# Mutating a nanobody against a MADS-box protein

The starting design is a nanobody of 121 residues, modelled against a vertebrate MADS-box domain-containing protein. All structures and outcomes here are computed, and none is backed by experiment.

Starting design: QVQLQESGGGLVQPGGSLRLSCAASGRTFGIIHMSWFRQAPGKEREFVAVAFVAIGKKFYADSVQGRFTVSRDDAKNTVYLQMNSLKPEDTAVYYCAINRISSGGYAYTYWGQGTQVTVSA

Target: MGRKKIQISRIVDQRNRQVTFTKRKFGLMKKAYELSVLCDCEIALIIFNSTNRLFQYASTDMDKVLLKYTEYSEPHESRTNTDILEVERFHQLSFEFLRL

Here is the predicted structure of the unmutated complex.
Amino acid sequence: MGRKKIQISRIVDQRNRQVTFTKRKFGLMKKAYELSVLCDCEIALIIFNSTNRLFQYASTDMDKVLLKYTEYSEPHESRTNTDILEVERFHQLSFEFLRL
Amino acid sequence: QVQLQESGGGLVQPGGSLRLSCAASGRTFGIIHMSWFRQAPGKEREFVAVAFVAIGKKFYADSVQGRFTVSRDDAKNTVYLQMNSLKPEDTAVYYCAINRISSGGYAYTYWGQGTQVTVSA
């Protein structure tokens, strides 16, 4: 059985957008918690909602993680929505190629 | 690229004050934080202060807490370090640093050339 398929686009209805935000925010924080424990890593999440209200999660302490980030001097991976969409577009094109 | 130009260093007596400036030019979009580090002769570089852009948080090393203040002028892409109640132990070369996102999915730290601060009687 495949996973639930939802098109990822802006939710127009304000009530549905707020309900979705609350549920997905909790799920994201739970996944971050699981990753931090299972893989022994430090995580910080920073979320500004559509009205610029701030929500955050840190596996230990937000200030400690941010300080550690400041002192990290090496180049590091930084992903954006564009990077995620390129991966999904590549998978879609590969699927269509294989169908031929 | 990003070019960083520090200024404001010099010789000052204990208890005195200095204000360091660091102006960023070139590719200045995507800045995550702007910070100050220092290195005394024979010692490793150490963190002094940081200002995070998006979240507005500032952090200081314990040794300068309450004496130093970091601030930013966003219009000029400039970070400042106000140093008060200076001590001989603050003598060092002070470096400005900027962390920013560049194309290709990476973030990089860029360093200035440094400015000398000397605190002596």

Numbering runs sequentially along each chain, with no antibody scheme. Much of the binder rests against a target helix. Ile32 and His33 of CDR1 meet target Tyr69, while framework Phe47 covers target Leu67, Thr70 and Glu71. In CDR2, Val50 touches target Thr70, and Phe52, Ile55 and Phe59 gather around target Leu66. Ile55 also reaches target strand residues Ile46 and Phe48, and Lys57 forms a salt bridge with target Asp63.

CDR3 follows the target loop from Pro75 to Ser78, with backbone hydrogen bonds from Gly105 and Ala107 and side-chain contacts from Tyr106 and Tyr108. Each variant is made from the best design so far and compared with it.

## K57R and I101L

Do K57R and I101L together tend to improve or spoil predicted binding? They tend to spoil it, and both are dropped.

Lys57 pairs with target Asp63, while Ile101 only grazes target Ser78. Arginine keeps the positive charge and leucine the hydrophobic character, yet the variant cannot be placed reliably on the target. Neither mutation can be blamed separately.

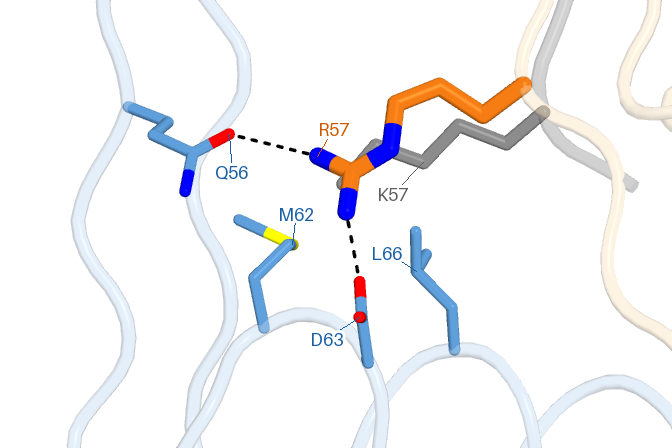
K57R near target Asp63 and Leu66, with the old side chain gray, the new one orange and target residues blue. Each close-up shows one of several predicted models, with close polar atoms joined by dashes; some don't hold up in repeat predictions, and the text doesn't count them.

## F59L

Is F59L predicted to be better, worse or a tie? Better, so Leu59 is carried forward.

Phe59 lies against target Asp63 and Leu66. Leucine keeps these contacts and adds target Leu67, suggesting that a branched aliphatic chain fits this helix surface better than a flat ring. Binder Phe37 also gains contact with target Thr70, and Lys57 replaces Ile55 against target Leu66.

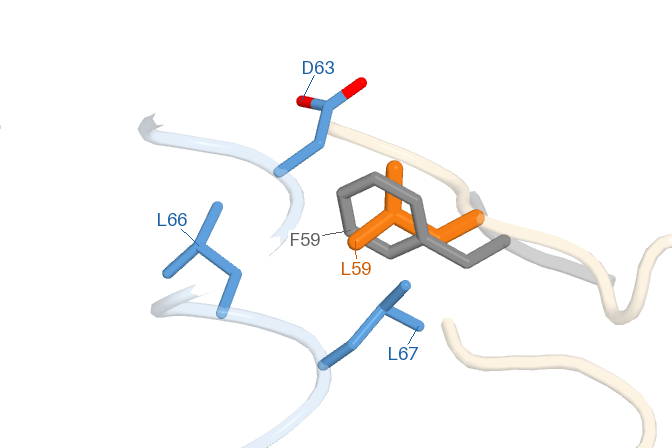
F59L beside target Asp63, Leu66 and Leu67.

## Y106R

Does Y106R strengthen the binder's modelled hold on the target? No, it weakens, and Tyr106 stays.

The tyrosine in CDR3 lies along target Pro75, His76 and Glu77. Arginine might seem a natural partner for that glutamate, but no dependable complex emerges. A broad ring may suit this loop better than a flexible, charged chain.

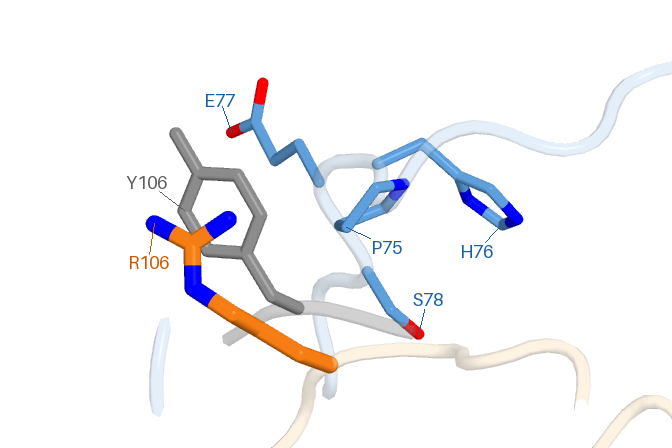
Y106R beside the target loop from Pro75 to Ser78.

## N99S

Does N99S tend to help or harm predicted binding? It seems to do neither, so Asn99 remains.

In the best design so far, this CDR3 asparagine hydrogen-bonds to target Tyr69 and His76. The shorter serine only brushes Tyr69. Losing the bonds at little cost suggests that they contribute little overall.

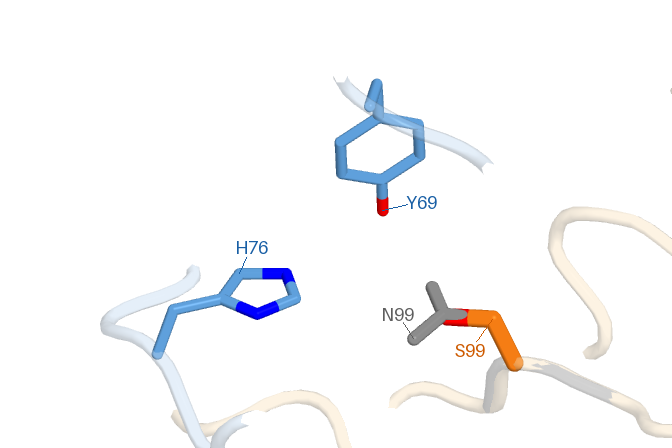
N99S near target Tyr69 and His76.

## A107T

Would you expect A107T to be better, worse or a tie? The prediction is a tie, and Ala107 is kept.

Alanine touches target His76 and bonds to it backbone to backbone. Threonine preserves this and adds hydrogen bonding to target Ser78. The extra bonding brings no clear gain, perhaps because it only replaces bonds to water.

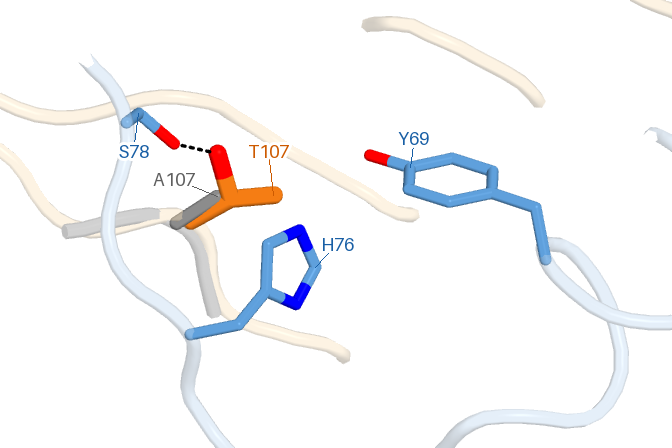
A107T near target Tyr69, His76 and Ser78.

## F52L and L59M

Do F52L and L59M tighten the predicted grip? No, it loosens, and neither is kept.

Phe52 spans target Leu66 and Tyr69, while Leu59 meets target Asp63, Leu66 and Leu67. Each replacement touches only Leu66, and binder Phe37 leaves target Thr70. Both new residues are hydrophobic, so shape probably matters too, although their effects cannot be separated.

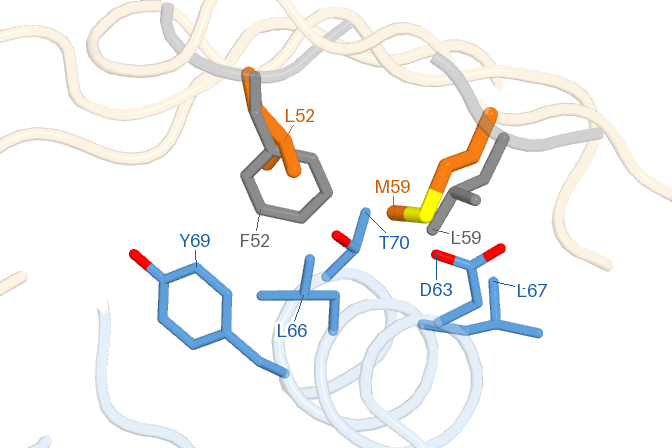
F52L and L59M against target Asp63, Leu66, Leu67, Tyr69 and Thr70.

## F52K and L59V

Are F52K and L59V expected to improve or spoil binding? They spoil it badly in the prediction, and both are discarded.

The variant finds no convincing position on the target. Lysine would bring a charge to where Phe52 covers target Leu66 and Tyr69, and valine has less reach toward the helix than Leu59. Either or both could be responsible.

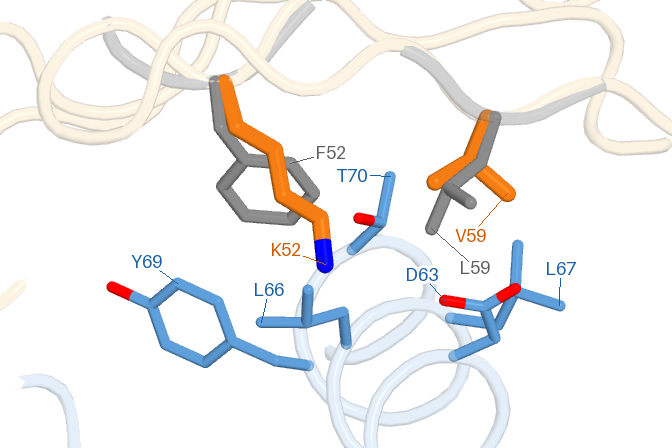
F52K and L59V, laid onto the earlier design's pose, near target Asp63, Leu66, Leu67, Tyr69 and Thr70.

## Y106T

Is the prediction for Y106T better, worse or level? Worse, so the tyrosine stays.

Threonine retains a hydroxyl but is too short to cover target Pro75, His76 and Glu77 as tyrosine does, and the binder's placement becomes uncertain. With arginine also faring poorly, the aromatic ring looks like the useful feature.

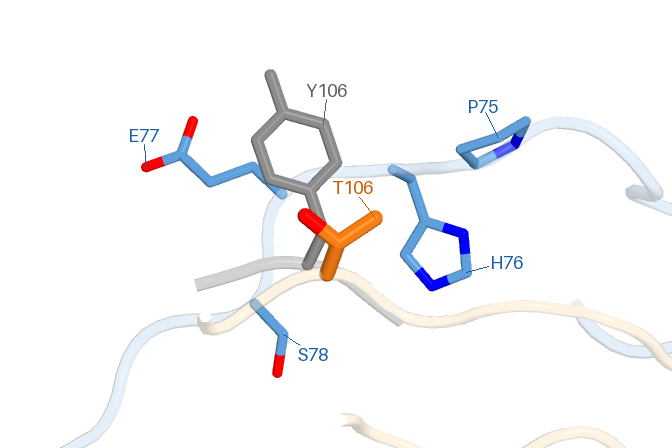
Y106T beside target Pro75, His76, Glu77 and Ser78.

## I101P and T109K

Do I101P and T109K strengthen predicted binding? Yes, and both join Leu59 in the best design so far.

Thr109 in CDR3 only skims target Tyr72 and Ser73. The longer lysine hydrogen-bonds to the backbone of target Thr70 and Tyr72, where the helix ends and exposed carbonyls can welcome a positive group. Pro101, like isoleucine, hardly meets target Ser78, though it may stiffen CDR3. The gain belongs to the pair.

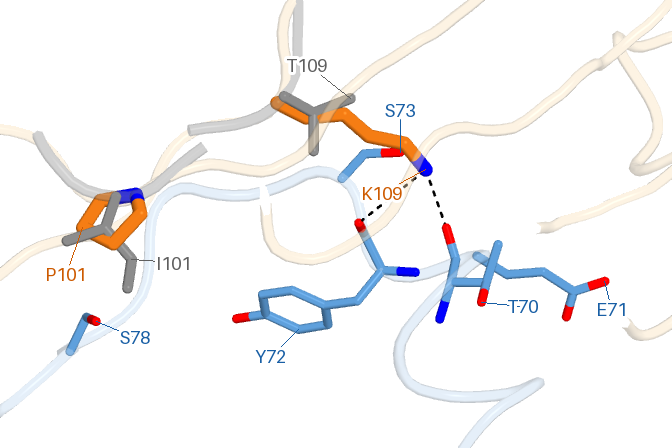
T109K and I101P near target Thr70, Glu71, Tyr72, Ser73 and Ser78.

## F52A

Does F52A tend to improve or spoil modelled binding? It spoils it severely, and Phe52 is retained.

Alanine makes no lasting target contact where the ring covers target Leu66 and Tyr69. Binder Ile32 and Asn99 also lose interactions with that tyrosine. New contacts from Ile55 to target Leu54 and Leu66, and a hydrogen bond from His33 to target Thr70, do not compensate. This single mutation points to Phe52 as a hydrophobic anchor.

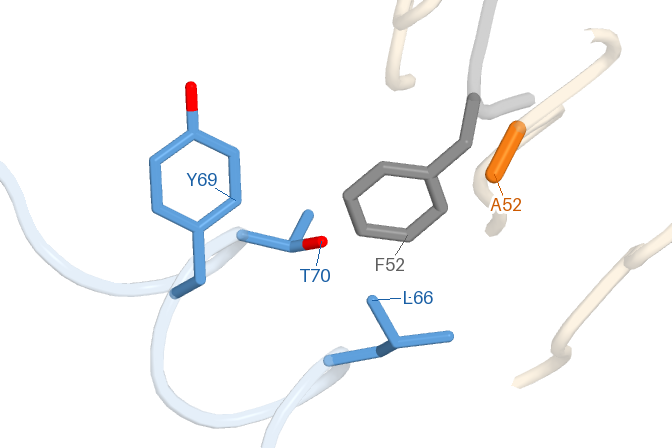
F52A beside target Leu66, Tyr69 and Thr70.

## F52S and L59S

Are F52S and L59S together predicted to be better, worse or a tie? Far worse, and both are dropped.

Small polar serines replace the side chains covering target Leu66 and its neighbors Asp63 and Tyr69, and no reliable binding arrangement appears. Given the alanine result, losing Phe52 could be enough, so the cost of Ser59 is unknown.

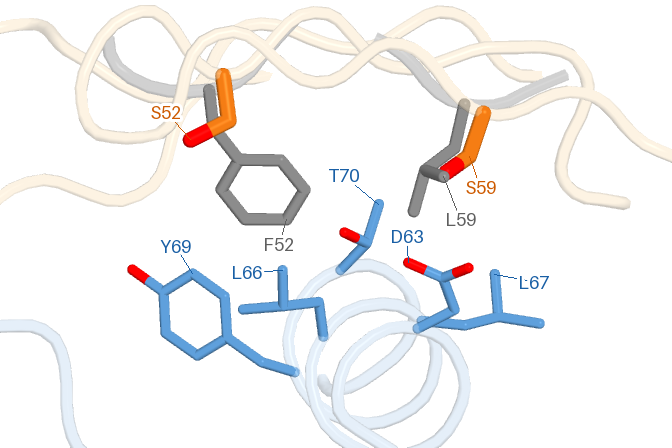
F52S and L59S near target Asp63, Leu66, Leu67, Tyr69 and Thr70.

## S35N

Does S35N give a firmer predicted hold? No, a weaker one, so Ser35 stays.

This CDR1 serine makes only glancing contact with target Thr70, whereas asparagine presses against it and forms a hydrogen bond. Other contacts shift: Ile55 gains target Leu54, but Ile32 loses target Tyr69 and His33 its contact with target Thr70. The larger side chain may disturb how CDR1 sits.

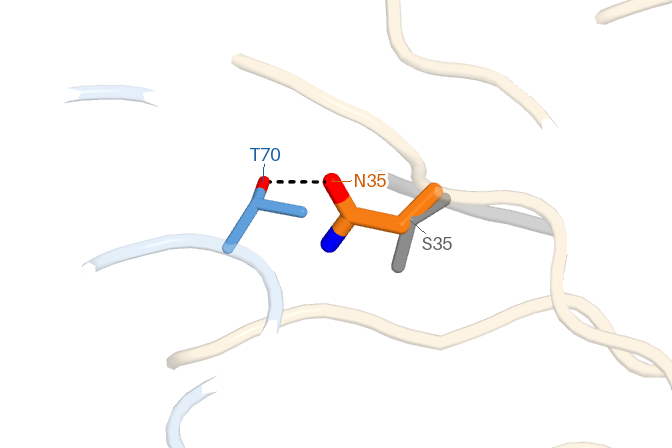
S35N next to target Thr70.

## S35G

Is S35G expected to help or harm binding? It does great harm in the prediction and is set aside.

Glycine removes the side chain near target Thr70, and the complex can no longer be modelled with confidence. Such a faint contact cannot explain so large a loss. Serine may instead support the binder's own structure.

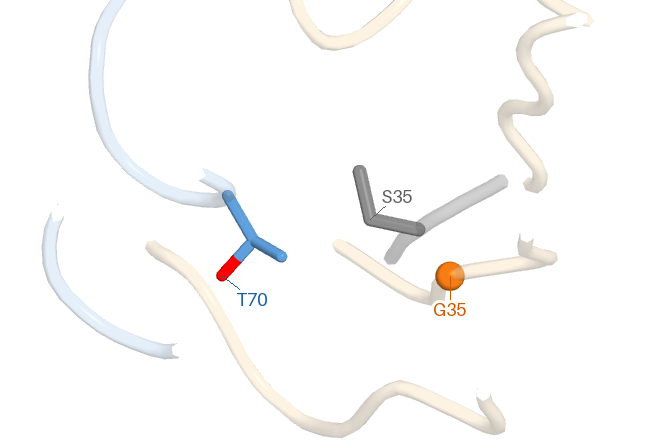
S35G next to target Thr70.

## V50H and K109L

Do V50H and K109L come out better, worse or tied? Much worse in the prediction, and neither is kept.

Histidine adds bulk and polarity where Val50 rests on target Thr70. Leucine cannot make the side-chain hydrogen bonds that Lys109 offers to the backbone of target Thr70 and Tyr72. No trustworthy placement results, and either mutation could be the cause.

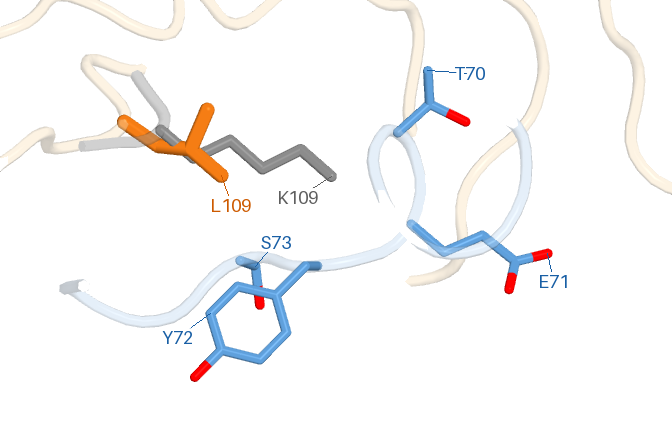
K109L near target Thr70, Glu71, Tyr72 and Ser73.

## I55L

Does I55L strengthen modelled binding? No, it stays roughly where it was, and Ile55 remains.

Isoleucine touches target Ile46 and Phe48. Leucine keeps Ile46 and trades Phe48 for target Leu54. These hydrophobic strand residues appear to accept either shape.

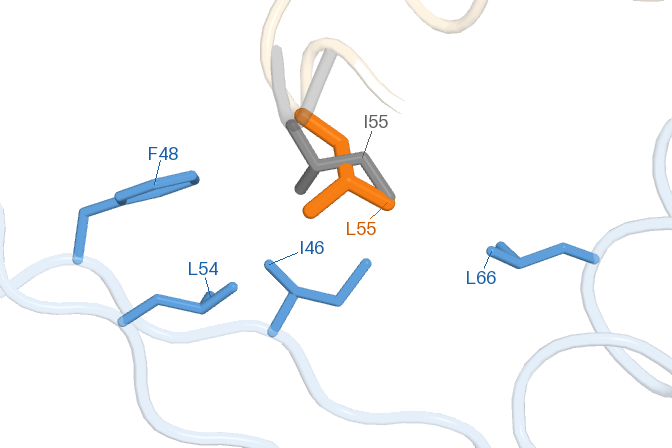
I55L among target Ile46, Phe48, Leu54 and Leu66.

## H33N

Does H33N tend to improve or spoil predicted binding? It tends to improve it, and Asn33 is carried forward.

His33 rests against target Tyr69 and Thr70, which the smaller asparagine only grazes. Binder Asn99 gains contact with Tyr69, while Lys109 loses its bond to the backbone of target Tyr72. These contacts do not clearly explain the gain, though removing the ring may relieve crowding.

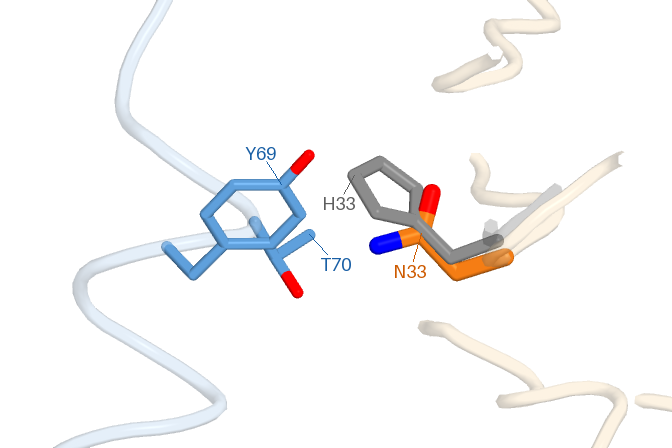
H33N beside target Tyr69 and Thr70.

## S35A

Is S35A predicted to be better, worse or a tie? Far worse, so serine stays.

Alanine, like serine, scarcely reaches target Thr70. Yet binder Ile32 loses target Tyr69, Phe37 loses target Thr70, and Gly105 trades its backbone bond with target Ser78 for one to target His76. New contacts, including Ala54 with target Phe48, do not compensate. Since asparagine costs less than alanine or glycine, a small polar group may help organize this face of the binder.

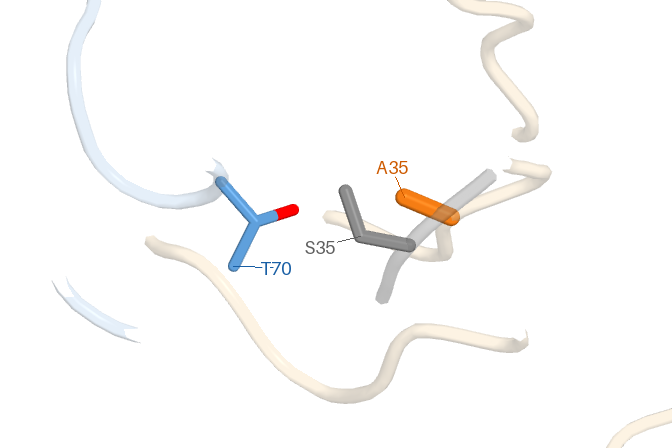
S35A next to target Thr70.

## The overall best design

The best design combines H33N, F59L, I101P and T109K. Its predicted binding is far better than at the start, with moderate confidence in the modelled interface.

Final design: QVQLQESGGGLVQPGGSLRLSCAASGRTFGIINMSWFRQAPGKEREFVAVAFVAIGKKLYADSVQGRFTVSRDDAKNTVYLQMNSLKPEDTAVYYCAINRPSSGGYAYKYWGQGTQVTVSA

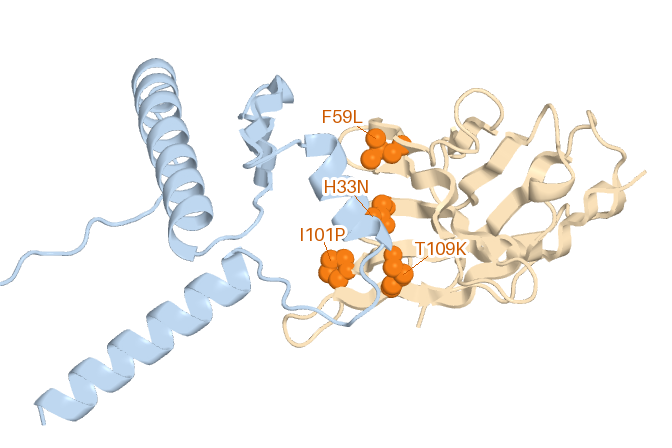
The whole final complex, with the target pale blue, the binder pale orange and side chains that differ from the start as orange spheres.

## What this target wants from a binder

The predictions favor hydrophobic cover around target Leu66: a large ring at binder position 52 and leucine over phenylalanine at 59. Isoleucine or leucine at 55 suits the neighboring strands. Binder Phe37, Phe47 and Val50 surround target Thr70, Ile32 meets target Tyr69, and Lys57 pairs with target Asp63, though none was tested alone.

Along the target loop, they favor aromatic Tyr106, flanked by backbone hydrogen bonds from binder positions 105 and 107. Lys109, reaching the target backbone at the helix end, is favored together with Pro101. In CDR1, small polar residues do best, with asparagine at 33 and serine at 35.

The predictions argue against stripping the ring from 52 or 106 and against replacing Ser35, however slight its contact looks. Extra hydrogen bonds are no sure gain, as those added at 35 and 107 bring no predicted improvement.